Q: How does a nanobody grip a site where greasy side chains, including tryptophan, isoleucine and methionine, lie among charged groups and loops with exposed backbone? The target is the lysozyme inhibitor LprI-like N-terminal domain-containing protein from Thioclava, possibly just one domain of it.

Target sequence: MRWLMLALLPLTAAYPAAAQDLSVDPDTVHACLKDATGVLPDCIGDAAKACQSQPGGETTPGISACLQGEAQVWDDLLNAQYKGARARMLAQGGTDLADQLLEAQRAWIAFRDADCGLTYAVWGAGSIRTVMASDCYLHKTAQRALELRDLGNME

Starting nanobody: QVQLVESGGGMVQPGGSLRLSCAASGFTGDIIAESWVRRAPGKGPEWVSTIEIDDDSTSYADSVKGRFTISRDNAKNTLYLQMNSLKPEDTALYYCATPYHEGSRLLVHWGQGTQVTVSS

Co-folded model of the target and the binder:
């Protein structure tokens, strides 16, 4: 009897498609940072969209996980770009200018968190609110990383 | 080119029922979810219900649980809201909203709204 193969194989294959197994390719995000002109390039979200094509990535939890995964790569890049921008501000205008950048960055973090928190609240109790808030976080974080990349960088 | 057209609103007595429809057309991207949002006179938007496209799971605001039912007809590309046991507090302009992907971008399209009035 050959029925054992069909029942075993489909059942074992169905479990690997959990949202927690989704991955974002950080090289896609790094290329977007490196190659994009301006601060609102179309490549923002590309890594999340590719992640969403994986098994489980089409579900609402999977869509959110993919958006959060790309947002995390952008947050890591934002922190690196902030360090570079601070060094340029120090060289241009000393600690006074660098401290103004720090103040602006802290205000920006507070704004991002509040504005994306508002997006979360507007969408009620459905799991779609996590998708909308994760997209908000992704785009604001990516835009800020690109702004910091460009800040005082005339060379 | 993308259109959401709500219908089925009207006047009804408390305890009555209405079924709202939202006909969708022109979407070229992947629809993620479909939602009903309402705005009562003098108030801001209030989320009512969502149906998620991936598994048809549904969620409801506490104020409507057990009275309202969201559903889809995929063949007609139409979203429904069955509203039972209507109360004066349900009086509002009801909108459908559709989050969707267009390429790598997440967008939301809103309908024009349909008025529901529950007279007491």
């Amino acid at each position: 009897m050959r029925w054992l193969m069909l029942a075993l194989l489909p059942l074992t294959a169905a479990y690997p498609a959990a949202a927690q197994d989704l991955s974002v390719d950080p090289d896609t995000v790094h290329a977007c940072l490196k190659d994009a002109t301006g601060v609102l390039p179309d490549c923002i979200g590309d890594a999340a969209k590719a992640c969403q094509s994986q098994p489980g990535g089409e579900t609402t939890p999977g869509i959110s996980a993919c958006l959060q995964g790309e947002a995390q790569v952008w947050d890591d890049l934002l922190n690196a770009q902030y360090k570079g921008a601070r060094a340029r501000m120090l060289a241009q205008g000393g600690t006074d200018l660098a401290d103004q950048l720090l103040e602006a960055q802290r205000a920006w973090i507070a704004f991002r968190d509040a504005d994306c928190g508002l997006t979360y609240a507007v969408w009620g109790a459905g799991s779609i609110r996590t998708v909308m808030a994760s997209d908000c976080y992704l785009h604001k974080t990516a835009q800020r990383a690109l702004e910091l990349r460009d800040l005082g960088n005339m060379e | 080119q993308v259109q959401l057209v709500e219908s089925g609103g009207g006047m009804v007595q408390p305890g009555g029922s209405l079924r709202l429809s939202c006909a969708a057309s022109g979407f070229t991207g992947d629809i993620i979810a479909e939602s009903w949002v309402r705005r009562a006179p003098g108030k801001g938007p209030e989320w009512v219900s969502t149906i998620e496209i991936d598994d048809d799971s549904t969620s409801y605001a506490d104020s409507v649980k057990g009275r309202f039912t969201i559903s889809r007809d995929n063949a007609k590309n139409t979203l429904y809201l069955q509203m039972n046991s209507l109360k004066p507090e349900d009086t509002a302009l009801y909108y459908c909203a559709t989050p969707y992907h267009e390429g790598s971008r997440l967008l939301v399209h809103w309908g024009q709204g349909t008025q529901v009035t529950v007279s007491s």

A: It has to cover the nonpolar surface while finding partners for any polar groups it takes out of water. All structures and binding outcomes here are computed predictions, with no experimental measurement behind them. Numbering runs sequentially along each chain, not by an antibody scheme.

Q: What does the starting nanobody touch?

A: In CDR1, I32 meets target I63 and A33 meets target I128. Framework W47 covers target W123, G124 and A125. CDR2 reaches target T59, T60 and S127, while CDR3 stretches from target D42, D46 and Q52 to W123, M132 and D135. Each variant is made from the incumbent, the best design so far, and compared with it.

Q: What does A97→W/S104→T/V108→F do in CDR3?

A: It is predicted to bind worse. In the incumbent, A97 grazes target W123, V108 rests on target W123 and M132, and S104 lies against target G45 and D46, hydrogen-bonding to the aspartate. Larger side chains may crowd these spots, but the variant has no reliable pose to show it.

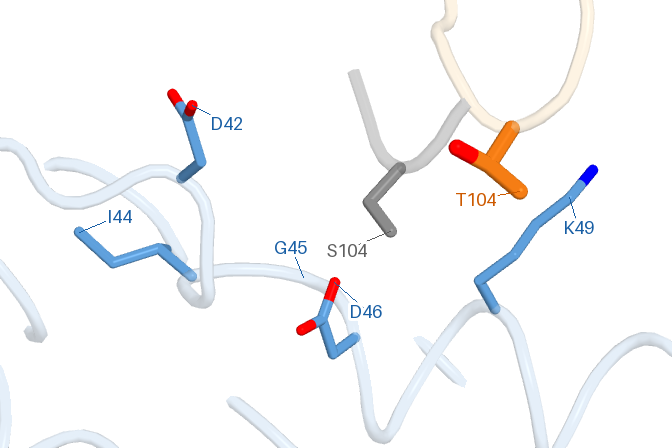
S104→T laid onto the incumbent's pose near target G45 and D46, with the old side chain gray, the new one orange and target residues blue. Here and below, any dashes link polar atoms that lie close in one sampled model; a bond that most other predictions lack is treated as absent in the text.

Q: And E52→F/S104→G?

A: Predicted binding is weaker. E52 in CDR2 hydrogen-bonds to target T60 and S127, and S104 to target D46. Neither replacement can make those side-chain bonds, though the variant's placement is too uncertain to reveal its contacts.

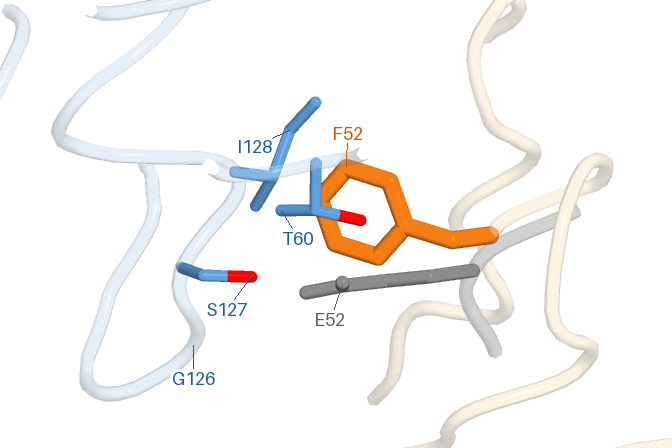
E52→F beside target T60, S127 and I128.

Q: How about S35→N/G103→A?

A: The pair is computed to be unfavorable. S35 in CDR1 only brushes target W123, as G103 in CDR3 does target K49. With no dependable pose for the variant, such faint contacts leave the result unexplained.

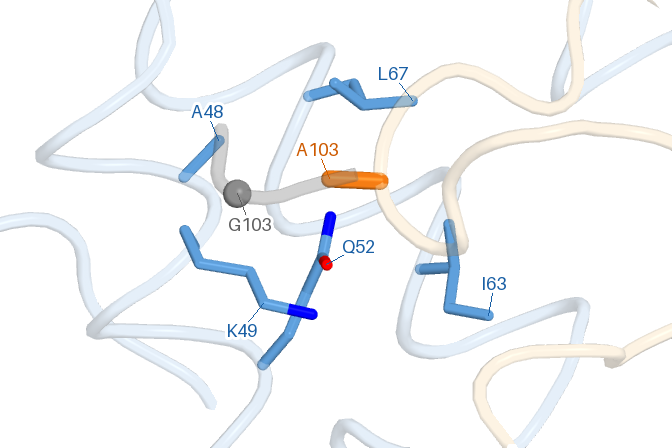
G103→A laid onto the incumbent's pose near target K49, Q52 and I63.

Q: What comes of D30→E/G103→Y/S104→T?

A: It is a poorer predicted binder. D30 in CDR1 and G103 both skim target K49, and S104 bonds to target D46. Added bulk might distort the CDR3 turn, but the new arrangement is uncertain.

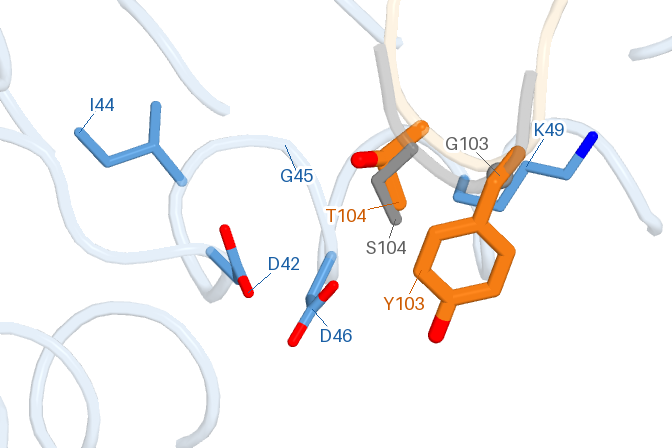
S104→T/G103→Y near target G45, D46 and K49.

Q: What about S35→Y/G103→A/L106→Y?

A: This variant is predicted to bind more weakly. L106 in CDR3 sits against target M132 and D135, while the other two positions hardly reach the target. The tyrosines may not fit, although no trustworthy pose confirms that.

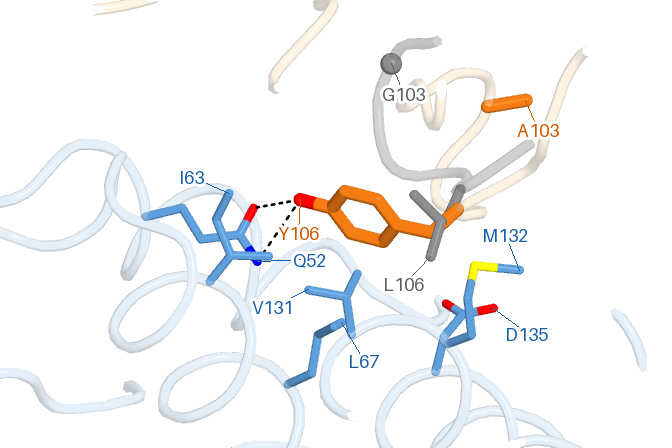
L106→Y/G103→A with target Q52, I63, M132 and D135.

Q: How does A33→F/G103→R/R105→G fare?

A: It is predicted to bind worse. It removes the arginine that forms a salt bridge with target D42 and puts a ring where little A33 meets target I128. Either could matter, and the variant cannot be placed with confidence.

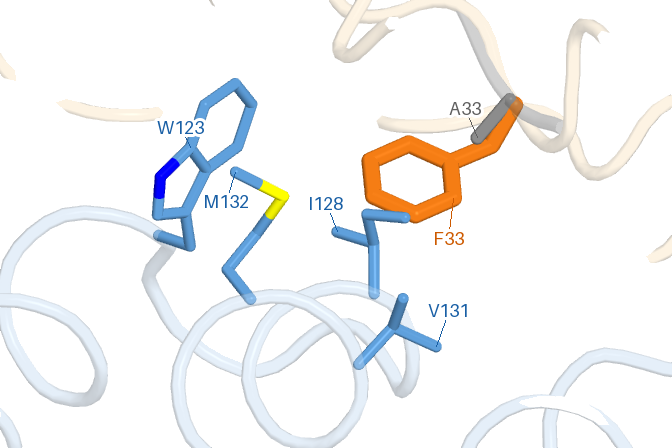
A33→F laid onto the incumbent's pose among target W123, I128, V131 and M132.

Q: And T50→E/H101→R/S104→T?

A: Predicted binding is weaker. T50 in CDR2 lightly touches target I128, H101 in CDR3 hydrogen-bonds to target Q52, and S104 to target D46. A charge beside isoleucine could be costly, but the new contacts are unresolved. The starting design remains the incumbent.

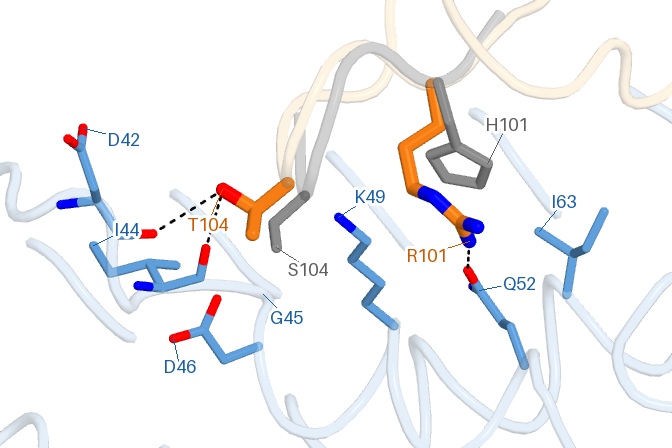
S104→T/H101→R near target D46, K49, Q52 and I63.

Q: What happens with E52→P/D54→H in CDR2?

A: It is predicted to bind far more tightly and becomes the incumbent. P52 gives up glutamate's hydrogen bonds to target T60 and S127 and simply rests against T60. D54 touches target T59 and bonds to the backbone of target T60, whereas H54 leans on target E58. The nanobody's unchanged D55 takes over, contacting target T59 and bonding to both the backbone and side chain of target T60.

Plausibly, one well-placed carboxylate serves better than several close together, since stripping water from each is costly. Proline may also steady the loop. The two mutations' shares cannot be separated.

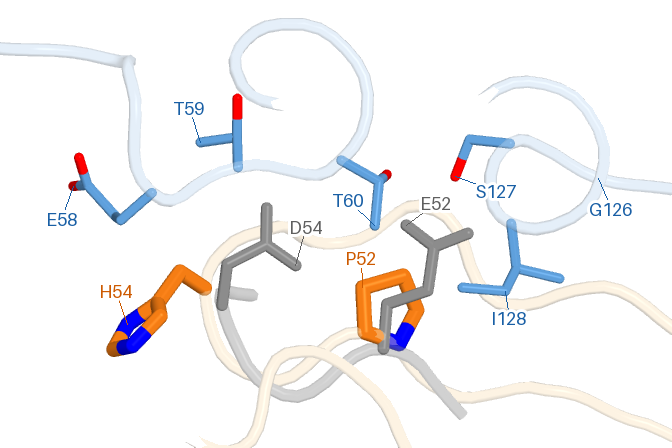
E52→P/D54→H beside target E58, T59, T60 and S127.

Q: What does E34→S/I53→G/S104→G do to that design?

A: It makes a far poorer predicted binder. E34 in CDR1 and I53 in CDR2 have no lasting target contact, while S104 supplies the hydroxyl for target D46. No reliable pose emerges. Two new glycines may loosen the loops, and residues that miss the target may still support those that meet it.

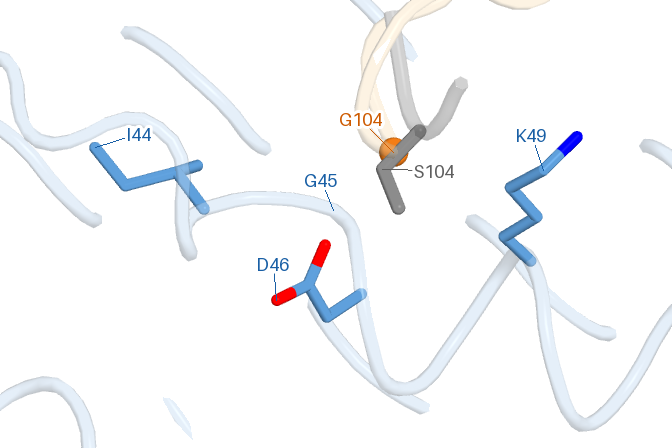
S104→G near target I44, G45, D46 and K49.

Q: And T50→F/S59→A in CDR2?

A: The change is computed to be unfavorable. Position 50 contacts target I128 with either side chain, and position 59 stays at the fringe of target A125 and G126. V108 gains contact with target M132, but P52 loses target T60, so the ring may be nudging CDR2 out of place.

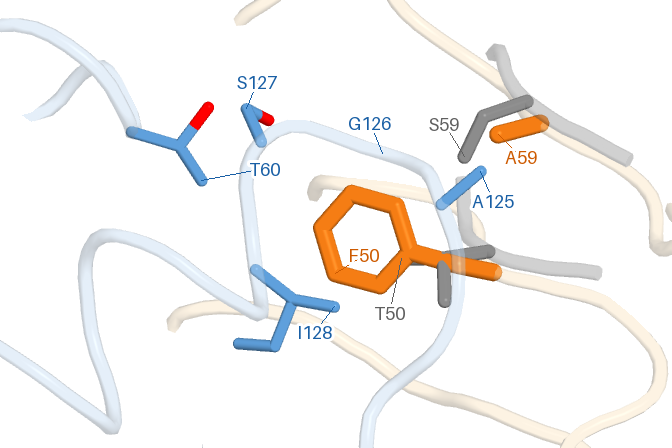
T50→F/S59→A with target T60, A125, G126 and I128.

Q: How does H54→N/P99→I/H101→F compare?

A: It is predicted to bind better and is carried forward as the incumbent. N54 keeps the contact with target E58, and I99 in CDR3 lies on target W123 and I128, as proline does. H101 touches target K49 and hydrogen-bonds to target Q52; F101 forgoes that bond and nestles against target K49, Q52 and I63. Framework W110 also reaches target W123. Fuller nonpolar packing is a reasonable explanation, though no single mutation can take the credit.

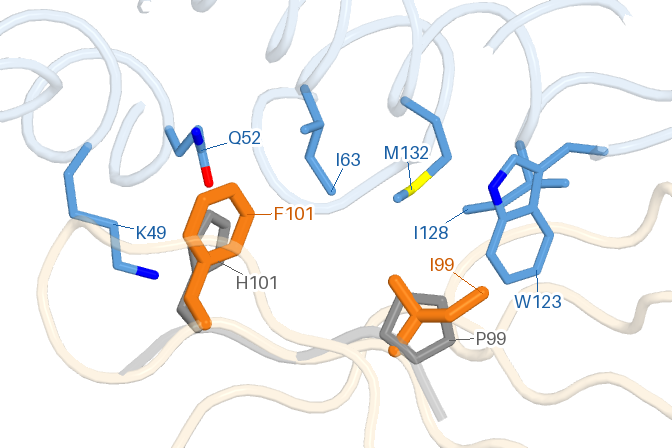
H101→F/P99→I among target K49, Q52, I63, W123 and I128.

Q: What about D55→N/F101→D?

A: Predicted binding is much weaker. N55 loses aspartate's hold on target T59 and T60. D101 forms a salt bridge with target K49 but leaves target Q52 and I63. Although I99 picks up target M132, L106 loses it, P52 parts from target T60, and S104 no longer bonds to target D46. A new ion pair apparently cannot repay so much lost packing and hydrogen bonding.

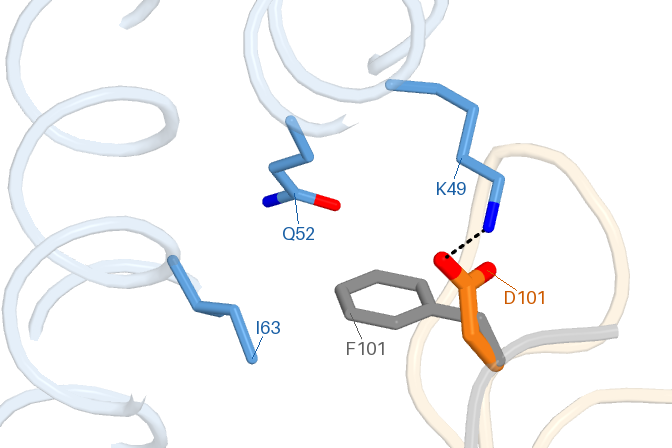
F101→D beside target K49, Q52 and I63.

Q: And I99→Q/S104→R?

A: The variant is predicted to bind far worse. Q99 still meets target W123 and I128. R104 keeps serine's packing, forms a salt bridge with target D46, and touches target D42, bonding to its backbone. Elsewhere I32 gains target I128 and L106 gains target V131, while F101 loses target K49. These contacts alone do not explain the drop. Burying a polar amide against greasy residues, or pinning a flexible arginine, may cost more than it returns.

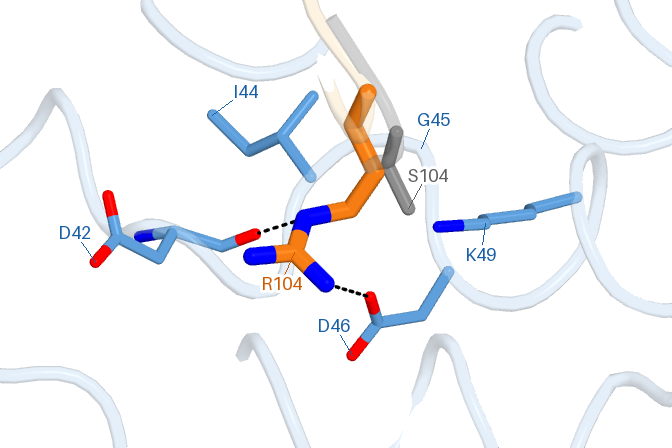
S104→R near target D42, G45 and D46.

Q: What is the effect of N54→D/G103→A?

A: It is predicted to bind more weakly. A103 grazes target K49 just as glycine does, but D54 loses the contact with target E58. Neighboring D55 also lets go of target T59 and the backbone of target T60. Repulsion between the new aspartate and the target's glutamate is a likely contributor.

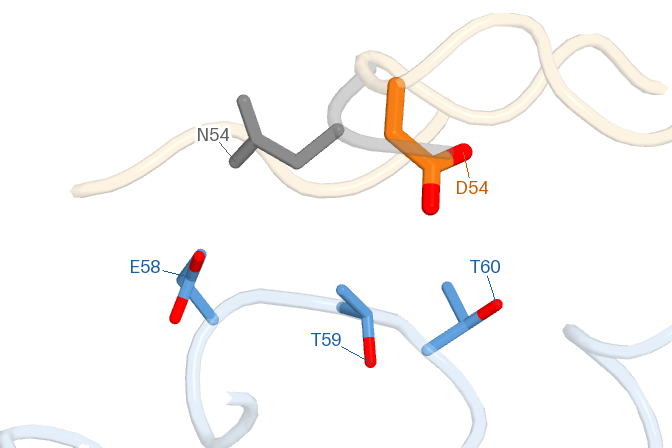
N54→D beside target E58, T59 and T60.

Q: How does P52→F/F101→Y turn out?

A: It is a poorer predicted binder. Where proline touches only target T60, F52 also reaches target I63, S127, I128 and V131. Y101 stays on target K49 and Q52 and hydrogen-bonds to the latter, but loses target I63. New bonds join S57 to target T60 and the G103 backbone to target K49. Meanwhile D30 loses a salt bridge with target K49, A33 leaves target I128, and L106 leaves target M132. The added bulk may win local contacts by unseating others.

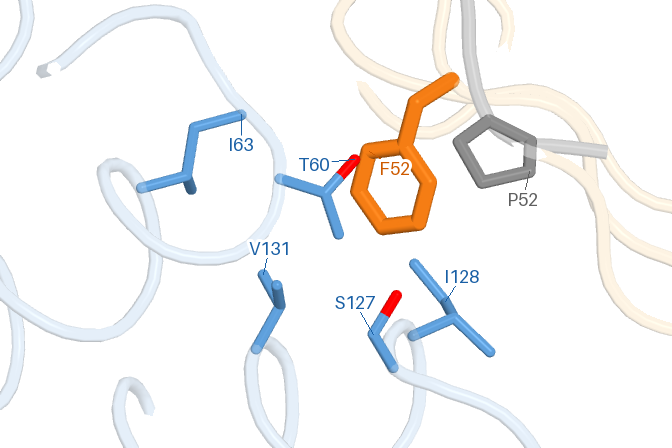
P52→F among target T60, I63, S127, I128 and V131.

Q: What about I32→L/P52→E/F101→W?

A: This set is computed to be strongly unfavorable. Position 32 shifts from target I63 to I128, and W101 keeps target K49 and Q52 but also leaves I63. E52 exchanges proline's packing for hydrogen bonds to target T60 and S127. I99 gains target M132, yet D30, N54 and D55 lose contacts with target K49, E58 and T59, respectively. Uncovering target I63 and disturbing CDR2 could both contribute.

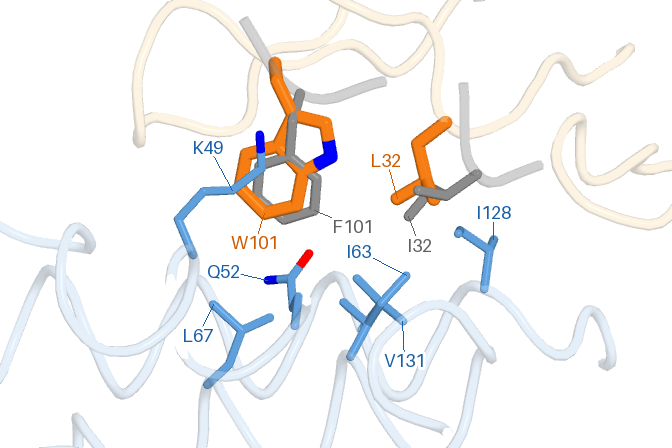
F101→W/I32→L with target K49, Q52, I63 and I128.

Q: And I32→L/P52→E/N54→G?

A: It is predicted to bind far more weakly. L32 keeps target I63 and adds I128, while E52 stays against target T60 and hydrogen-bonds to target T60, S127 and the I128 backbone. However, G54 loses target E58, and D55 loses its whole grip on target T59 and T60. Glutamate may compete with D55 for the same threonine, which would also fit the starting design, though the accompanying mutations cloud that reading.

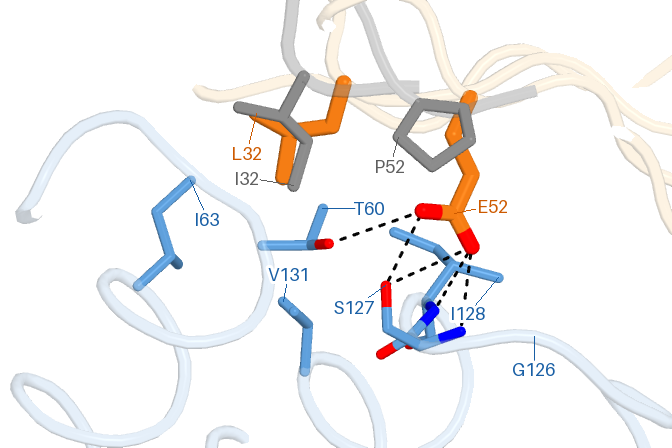
P52→E/I32→L near target T60, I63, S127 and I128.

Q: What does T50→S/G103→P/S104→G do?

A: Predicted binding is weaker, so the incumbent stays. S50 meets target I128 as threonine does, while P103 loses glycine's faint contact with target K49. G104 gives up serine's contacts with target G45 and D46, and its backbone hydrogen-bonds to target H139 instead. F101 trades target K49 for L67, L106 gains target V131, and I99 leaves target I128. Proline restricts the backbone and glycine frees it, so together they may reshape the CDR3 turn and draw it away from target D46.

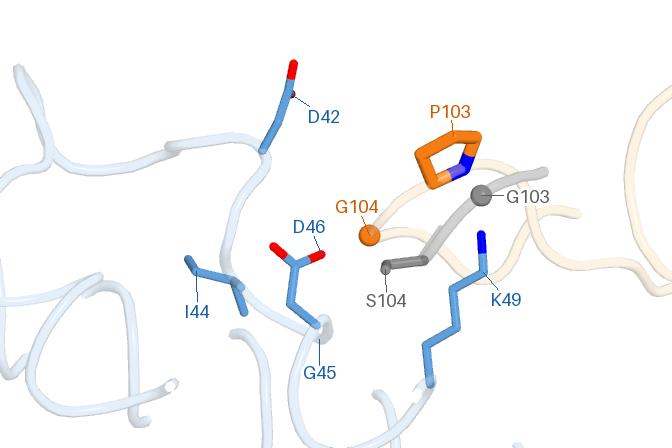
S104→G/G103→P near target G45, D46 and K49.

Q: Which design comes out best overall?

A: The one carrying E52→P/D54→N/P99→I/H101→F, with position 54 passing through histidine on the way. It is predicted to bind far better than the start, and its interface is modelled with confidence.

Final nanobody: QVQLVESGGGMVQPGGSLRLSCAASGFTGDIIAESWVRRAPGKGPEWVSTIPINDDSTSYADSVKGRFTISRDNAKNTLYLQMNSLKPEDTALYYCATIYFEGSRLLVHWGQGTQVTVSS

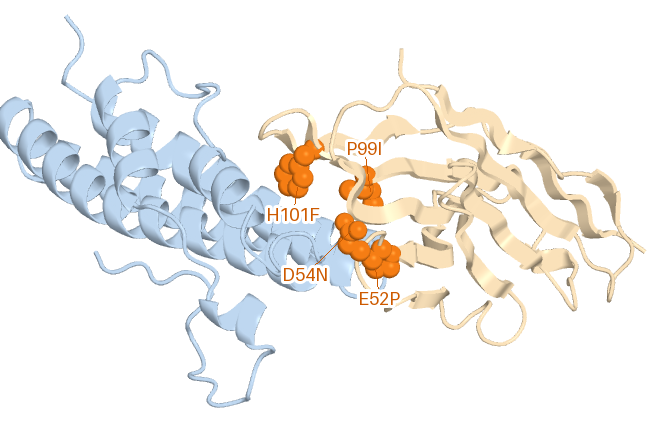
The whole final complex, with the target pale blue, the nanobody pale orange and side chains that differ from the start as orange spheres.

Q: So what does this target want from a binder?

A: The predictions favor a nonpolar center with a few well-placed polar contacts around it. Every variant combines mutations, so preferences at single positions are inferences. Nanobody W47, I99, V108 and W110 gather on target W123, while A33, T50 and I99 cover target I128, and L106 covers target M132 and D135. Phenylalanine at 101 spans target K49, Q52 and I63, with I32 sharing the last of these.

In CDR2, the predictions favor compact proline at 52, a neutral residue at 54 beside target E58, and aspartate at 55 bonding to target T60. Around the edge, D30 pairs with target K49, S59 bonds to the backbone of target A125, and the small hydroxyl side chain of S104 suits target D46.

They disfavor acids at 52 and 54, polar replacements at 99 and 101, and extra bulk at 33 or 50. Every variant that replaces G103 or S104 is also a poorer predicted binder. An added salt bridge or hydrogen bond appears to be worth little here when it displaces contacts that already fit.